# Shaping an antibody against a cupin protein

The target is a cupin type-2 domain-containing protein from Cloacibacillus porcorum: MKYFYHEDEVDSWRDYTGIPEIFAEDKGRFKVLSDPDSPDLFFGIYELDPGEKHVLHHHKDAAEWYYFIEGTALVRVDDQEQQCGPGTAIYMPVNAKHSIYNNGDKTIRVFWGYNKLRTYDSFVWDDEKVAKIWERVKPKGDKLAGQE

The starting binder is an antibody Fv: VH: DVQLQESGPSLVKPSQTLSLTCSVTGDTSKNYAWSWIRKFPGNRLEYMGYVYDDGTTHYNPSLKSRISITRDTSKNQYYLDLNSVTTEDTATYYCANHNLSYWGQGTLVTVSA VL: DIVLTQSPATLSVTPGNSVSLSCRASQSVQKFLHWYQQKSHESPRLLIKAASESVSGIPSRFSGSGSGTDFTLSINSVETEDFGMYFCQQNKTTNYTFGGGTKLEIK

In silico complex, binder last:
Amino acid sequence: MKYFYHEDEVDSWRDYTGIPEIFAEDKGRFKVLSDPDSPDLFFGIYELDPGEKHVLHHHKDAAEWYYFIEGTALVRVDDQEQQCGPGTAIYMPVNAKHSIYNNGDKTIRVFWGYNKLRTYDSFVWDDEKVAKIWERVKPKGDKLAGQE
Amino acid sequence: DVQLQESGPSLVKPSQTLSLTCSVTGDTSKNYAWSWIRKFPGNRLEYMGYVYDDGTTHYNPSLKSRISITRDTSKNQYYLDLNSVTTEDTATYYCANHNLSYWGQGTLVTVSA
Amino acid sequence: DIVLTQSPATLSVTPGNSVSLSCRASQSVQKFLHWYQQKSHESPRLLIKAASESVSGIPSRFSGSGSGTDFTLSINSVETEDFGMYFCQQNKTTNYTFGGGTKLEIK
């Protein structure tokens, strides 16, 4: 079990699913700063460039948080939306639909995490176009997003 | 950069539906939501609402019973319908991107008998 | 709704002088307050975003300050092309609101 991480020591940024067809429609990149064998927490740093959107989705089995470090973006959680910037924390309970739209002019930096190890089955796209692509291309079984 | 242009009738009778079209050209790849704003006589601006490209909407609560904002992304067109208009709906109507950094030139709509 | 109150309603100035325009919010909007200029027969133009951030293509004589509930737009050495209406706008919440405007006119 590795306990100490630094983002500069993570070799490369990853897109959300590792699937090019999804990345065409759902932007953003992340670094994982938690142990891949962690039984309970999965977290890291997320970046989204100006004009890009992390489309509407929810997680069946996990709650999620964001904490904004840098930049501003419009964040939706269910039927509420708010402009968020540095110092803002956002809580997404299990099944809460959420999205991020970087309507600003700077890359946002967000500390994110889940209270459970993420699997592809916990990942539900609520954007109709992406959901259709995902059903065709999603990996089978318990392989986690961003695992190699 | 995007360019926006409003179109529609300049005169609408009371109790009818005001219908406007926003046509968007240019590079839309960095804009996912589109807004309608109106300016009343006397320089008062009112935000009316927006639509995401996925069809999700948000409306000003004061208009919620009368407003519909829809889109046709294949045409890069976004539509405003405002039902049951009165003379108090006389205004210049603008479309804009969601963060209000790009605006159309505006169209004056007069509501009168 | 978050009410934005702008003052003064009209501000007369001789070109070359500096002015400040006030916007007060009924509750905190953090830094999510923006300034627009609208000249006659034109659409609004974004001048200052997020209380104090510069906008590409806007002259450096325009600057903004404030956070929370009290905000100021400053115009250093007003030029003849600066006359017109000025509006503040908040997007802290998705029910965006505008101030009533300040008219900047020649003295």

HC and LC mark the antibody's heavy and light chains, and residues with neither label belong to the target. Numbering is sequential along each chain, with no antibody scheme applied. Every structure and outcome here is computed, and nothing has been measured.

The site mixes hydrophobic and polar surface. Strands carry Leu74, Arg76, Tyr101 and the stretch from Glu81 to Cys84, while loops supply Thr72, Asn103, Asp105 and Asp127. Each mutant is built on, and compared with, the current lead, meaning the best design so far.

## The CDR-L1 and CDR-H3 contacts

Q: What does HC His98→Val + HC Asn99→Leu + LC Phe32→Asn + LC Glu53→Arg do to the starting design?

A: Predicted affinity falls sharply, and the mutant cannot be placed reliably on the target. In the starting design, HC His98 rests on Leu74, HC Asn99 hydrogen-bonds to the backbone of Asn103, and LC Phe32 lies against Thr72, Gln83 and Cys84. Reversing the charge of LC Glu53 looks attractive beside acidic Asp105, but losing two rings and a hydrogen-bonding side chain may outweigh any benefit.

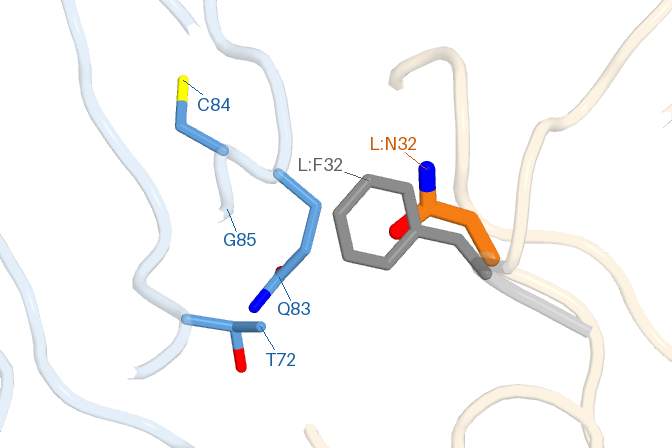
LC Phe32→Asn is overlaid near Thr72, Gln83 and Cys84, with the old side chain gray, the new one orange and target residues blue. Only one of the repeated predictions is pictured each time, with dashes for its possible hydrogen bonds; the text counts only contacts that most of the models share.

Q: How does HC Tyr50→Thr + HC Asn99→Gln + LC Thr94→Ile fare?

A: It ranks far worse, with no dependable binding geometry. In the current lead, HC Tyr50 hydrogen-bonds to Glu81 and LC Thr94 sits against that same residue. Threonine is probably too short to replace the tyrosine, and the longer glutamine may misalign the bond to Asn103, though these effects cannot be separated.

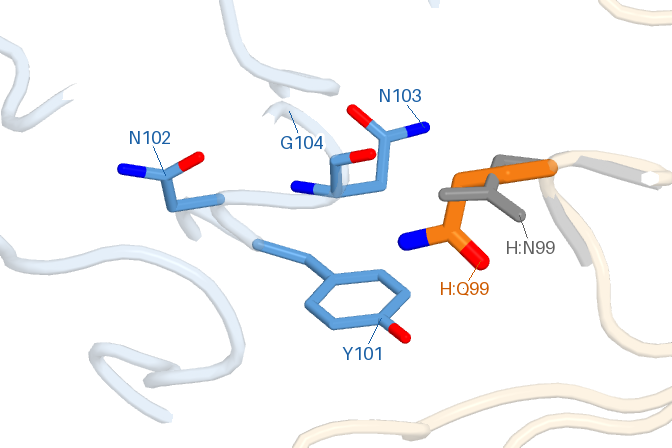
HC Asn99→Gln is overlaid beside Tyr101, Asn103 and Gly104.

Q: What about LC Phe32→Arg alone?

A: The calculation strongly disfavors it and finds no convincing complex. This time the loss belongs to a single change. The flat, nonpolar ring covers Thr72, Gln83 and Cys84, and a flexible, charged side chain probably fits that uncharged patch poorly and is costly to bury.

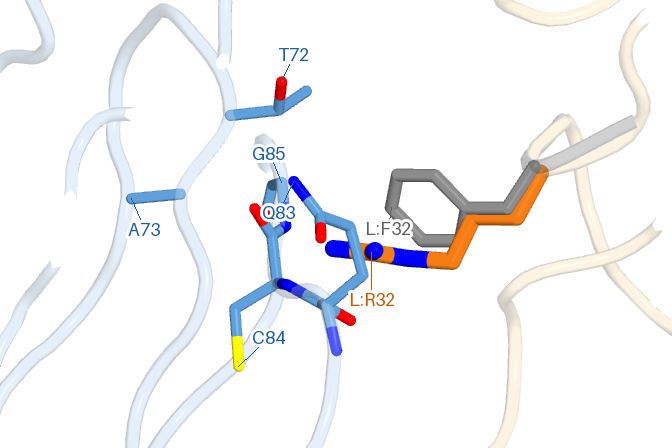
LC Phe32→Arg is overlaid near Thr72, Ala73, Gln83 and Cys84.

Q: Where does HC Lys30→Thr + HC His98→Tyr + HC Asn99→Ser + LC Phe32→Thr land?

A: It is a much poorer predicted binder, so the starting design remains the current lead. Its placement is too uncertain to read new contacts. Shorter side chains could give up the packing of HC Lys30 against Gly51, HC Asn99 against Asn103 and LC Phe32 against its patch, masking whatever tyrosine offers near Leu74.

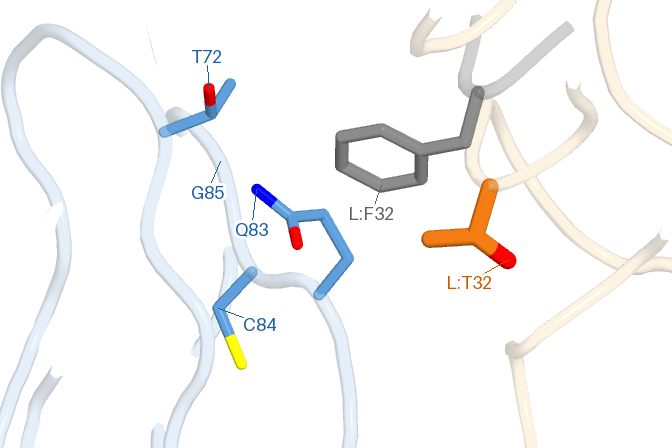
LC Phe32→Thr is shown with Thr72, Gln83 and Cys84.

## Around Tyr101 and the Glu81 to Cys84 strand

Q: What comes of HC Tyr32→Phe + HC Tyr52→Arg + HC Thr56→Ser + LC Lys92→Tyr?

A: Predicted affinity rises, and all four changes enter the current lead. Where LC Lys92 only grazes the target, LC Tyr92 lies against Gln82, hydrogen-bonds to it, and makes a backbone-to-backbone hydrogen bond with Gln83. The ring may help hold CDR-L3 along this strand.

The antibody also shifts. HC Phe32 trades the tyrosine's contacts with Lys53 and Tyr101 for Pro50 and Gly51. HC Arg52 leaves Glu81 for Tyr101, close to the like charge of Lys53, and HC Ser56 drops the threonine's bond to Arg76. Elsewhere, HC Asp54 moves away from Asp127 into a salt bridge with Lys53 and LC Thr94 reaches Leu74, while HC Lys30 loses Gly51 and HC Tyr50 loses Glu81. With so much rearranged, no single change earns the credit.

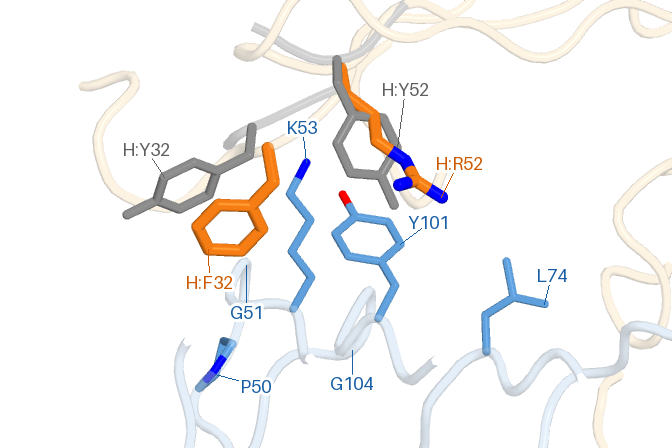
HC Tyr32→Phe and HC Tyr52→Arg are overlaid among Pro50, Gly51, Lys53 and Tyr101.

Q: What is the effect of LC Phe32→Ile?

A: This mutant ranks far worse, and its position on the target is unresolved. Isoleucine is hydrophobic too, so greasiness alone seems insufficient. Its branched shape probably cannot cover Thr72, Gln83 and Cys84 as a ring does.

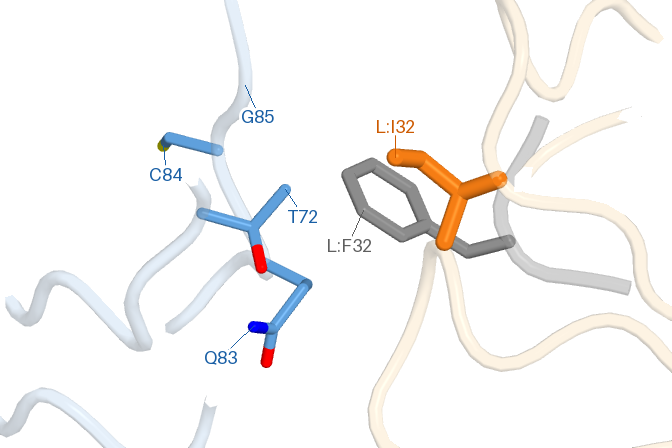
LC Phe32→Ile is shown beside Thr72, Gln83 and Cys84.

Q: And HC Ala33→Met + HC Arg52→Leu + LC Phe32→Gly + LC Lys49→Arg?

A: Predicted affinity drops steeply, leaving no trustworthy complex. Glycine removes the LC Phe32 side chain altogether, a likely cause. Methionine may also crowd Tyr101, which HC Ala33 brushes and HC Arg52 leans on. LC Lys49 has only a faint contact with Asp105 to lose.

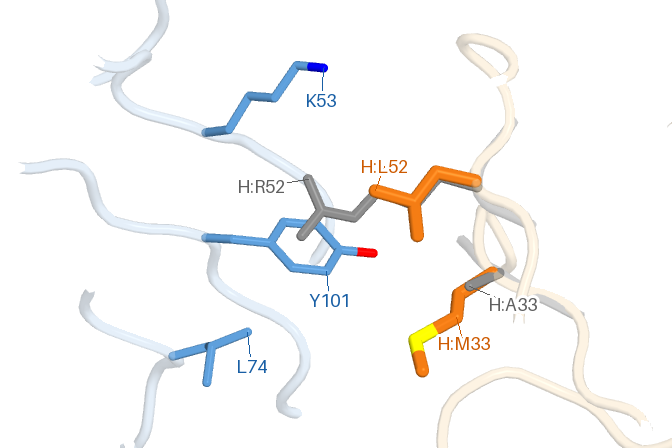
HC Arg52→Leu and HC Ala33→Met are overlaid near Lys53, Leu74 and Tyr101.

Q: How does HC Phe32→Ser + HC Tyr50→Trp + LC Phe32→Tyr + LC Thr94→Tyr compare?

A: It is heavily disfavored by the calculation, with no reliable placement. Serine removes the ring beside Pro50 and Gly51. Bulk is added at HC Tyr50, currently without a steady contact, and at LC Thr94, beside Leu74. LC Tyr32 keeps a ring, but the accompanying changes prevent any verdict on its extra hydroxyl.

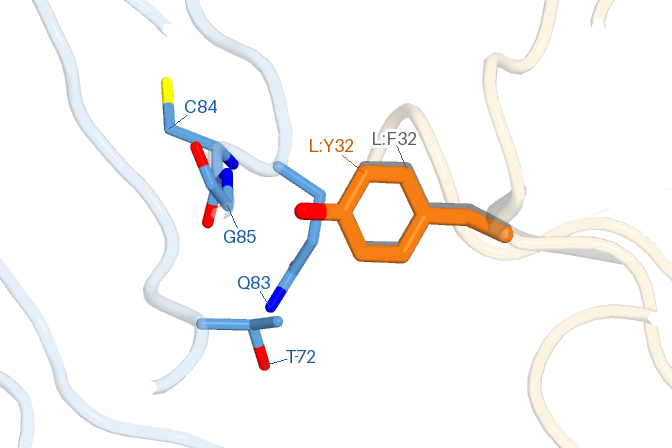
LC Phe32→Tyr is overlaid next to Thr72, Gln83 and Cys84.

Q: What happens with HC Asp54→Asn + LC Phe32→Ile + LC Lys49→Leu?

A: The result is a far poorer predicted binder of uncertain geometry. The isoleucine is already damaging alone and could account for this. Neutralizing HC Asp54 also rules out its salt bridge with Lys53, and leucine removes a positive charge near Asp105.

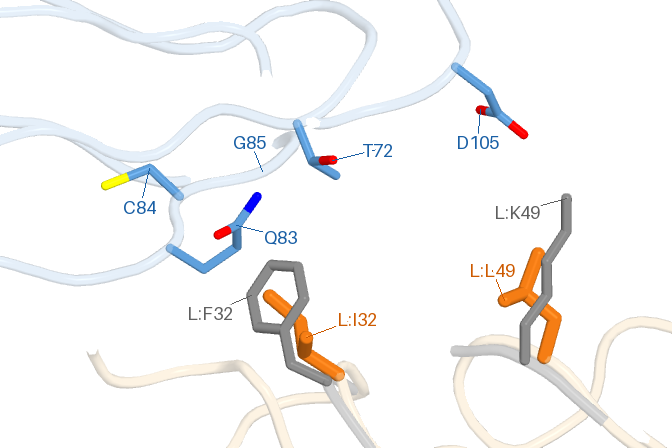
LC Phe32→Ile and LC Lys49→Leu are overlaid with Thr72, Gln83, Cys84 and Asp105.

Q: How does LC Phe32→Arg + LC Tyr92→Gly + LC Tyr96→Ile rank?

A: It ranks far worse, and no clear binding mode emerges. Besides repeating the arginine disfavored earlier, it strips away the ring against Gln82. Glycine can still make backbone hydrogen bonds, but its flexibility may loosen the pairing with Gln83. LC Tyr96 only skims Asn103, so its contacts explain little.

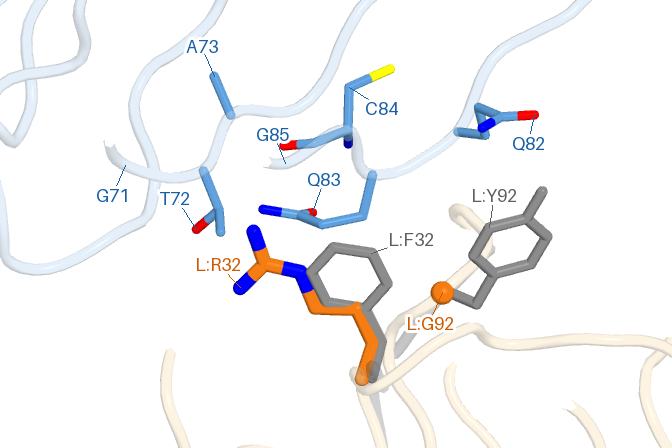
LC Phe32→Arg and LC Tyr92→Gly are overlaid by Thr72, Gln82, Gln83 and Cys84.

Q: What does LC Phe32→Pro do by itself?

A: Predicted affinity falls a long way, and the antibody has no well-defined position. Proline's small ring probably cannot reach across Thr72, Gln83 and Cys84, and its constrained backbone may distort CDR-L1.

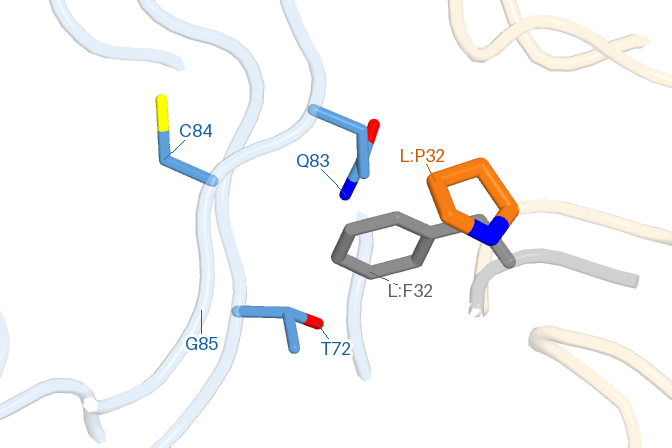
LC Phe32→Pro is shown near Thr72, Gln83 and Cys84.

## The Leu74 patch and CDR-H2

Q: What follows from HC Lys30→Arg + HC His98→Phe + LC Thr94→Pro?

A: The mutant is a better predicted binder and becomes the current lead. HC His98 makes only glancing contact with Asn103 and Gly104, whereas HC Phe98 settles against Leu74. As the antibody shifts, HC Phe32 leaves Pro50 and Gly51 to join it, a plausible gain because nonpolar rings can shield leucine from water.

HC Arg30, replacing a lysine with no steady contact, meets Gly51 and makes a backbone hydrogen bond to Tyr101. LC Pro94 sits against Glu81 instead of Leu74, and HC Tyr50 regains its bond to Glu81. HC Arg52 forms a salt bridge there too, while exchanging one positive neighbor, Lys53, for another, Arg76. Each change's share of the gain is unknown.

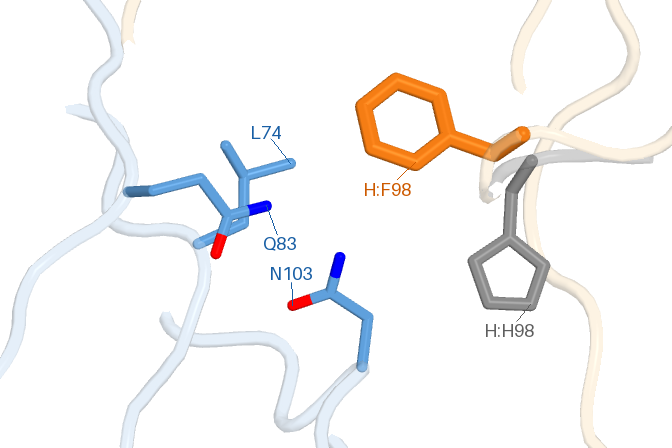
HC His98→Phe is overlaid among Leu74, Gln83 and Asn103.

Q: What about HC Arg52→Val + HC Ser56→Asp + HC Phe98→Trp?

A: Predicted affinity falls, and the current lead stays. HC Val52 touches Tyr101 but cannot keep the salt bridge to Glu81, and HC Trp98 lies against Asn103 and Gly104 instead of Leu74. The antibody moves, taking HC Phe32 from Leu74 and Tyr101 back to Pro50 and Gly51 and breaking the backbone bond from HC Arg30 to Tyr101.

HC Asp56, whose serine predecessor hardly reaches Arg76, forms a salt bridge with Lys53, as does HC Asp54. These new charge pairs apparently do not repay the losses around Leu74 and Glu81.

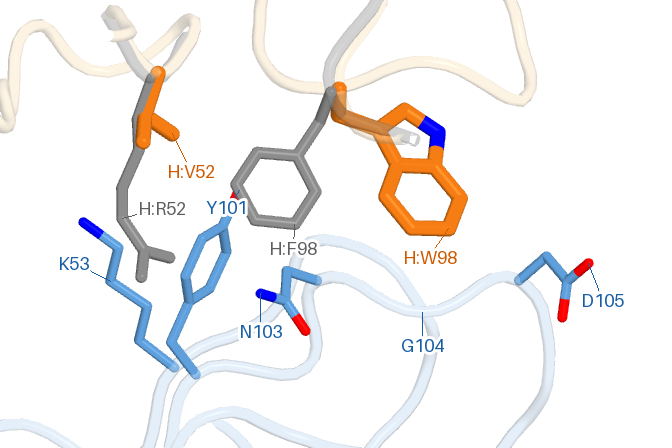
HC Phe98→Trp and HC Arg52→Val are overlaid near Lys53, Tyr101, Asn103 and Gly104.

Q: How does HC His58→Tyr fare?

A: The calculation favors it, and the change joins the current lead. Neither side chain touches the target consistently, so the contacts do not explain the gain.

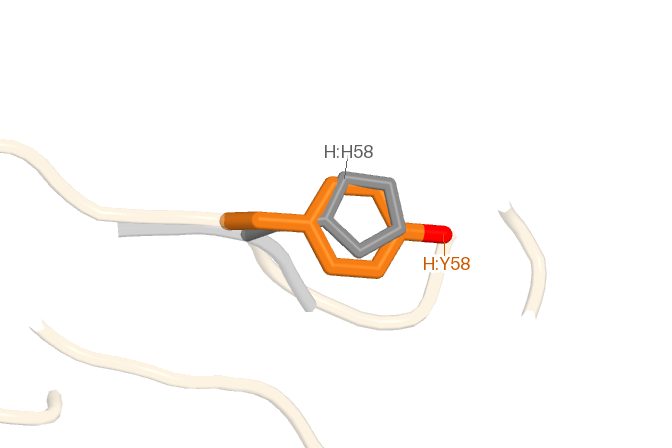
HC His58→Tyr is shown with no target residue close enough to draw.

## The whole interface

The best design overall ranks far better than the start, and its interface is predicted with confidence. It carries HC Lys30→Arg + HC Tyr32→Phe + HC Tyr52→Arg + HC Thr56→Ser + HC His58→Tyr + HC His98→Phe + LC Lys92→Tyr + LC Thr94→Pro.

Its sequence is: VH: DVQLQESGPSLVKPSQTLSLTCSVTGDTSRNFAWSWIRKFPGNRLEYMGYVRDDGSTYYNPSLKSRISITRDTSKNQYYLDLNSVTTEDTATYYCANFNLSYWGQGTLVTVSA VL: DIVLTQSPATLSVTPGNSVSLSCRASQSVQKFLHWYQQKSHESPRLLIKAASESVSGIPSRFSGSGSGTDFTLSINSVETEDFGMYFCQQNYTPNYTFGGGTKLEIK

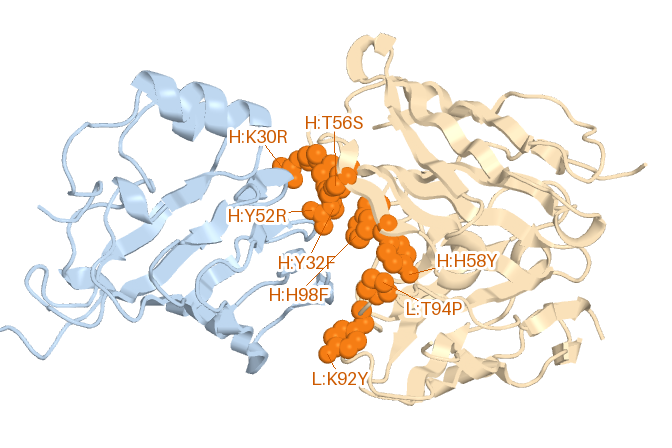
The final complex shows the target in pale blue and the binder in pale orange, with side chains that differ from the start as orange spheres.

## What this target wants from a binder

Most clearly, the predictions favor keeping LC Phe32 over Thr72, Gln83 and Cys84. Arginine, isoleucine and proline are each strongly disfavored there, as is every combination tried that replaces it.

With support only from grouped changes, they also favor nonpolar rings around Leu74, supplied by HC Phe32 and HC Phe98, and the hydrogen-bonding aromatic LC Tyr92 along Gln82 and Gln83. Glu81 is the polar hub of the final model, with a salt bridge from HC Arg52, hydrogen bonds from HC Tyr50 and LC Tyr96, a bond to its backbone from LC Thr93, and packing from LC Pro94. In the target's loops, Asn103 hydrogen-bonds with HC Asn99, Asp105 pairs with LC Lys49, and Pro50 touches HC Arg30. HC Tyr58 is favored for reasons the contacts leave open.

The predictions argue against trading the Leu74 and Glu81 contacts for salt bridges to Lys53. They tolerate some like-charge neighbors, since HC Arg52 remains near Arg76, HC Asp54 near Asp127 and LC Glu53 near Asp105. Overall, they favor well-fitted aromatic rings on the uncharged patches, with hydrogen-bond donors and a positive charge gathered around Glu81.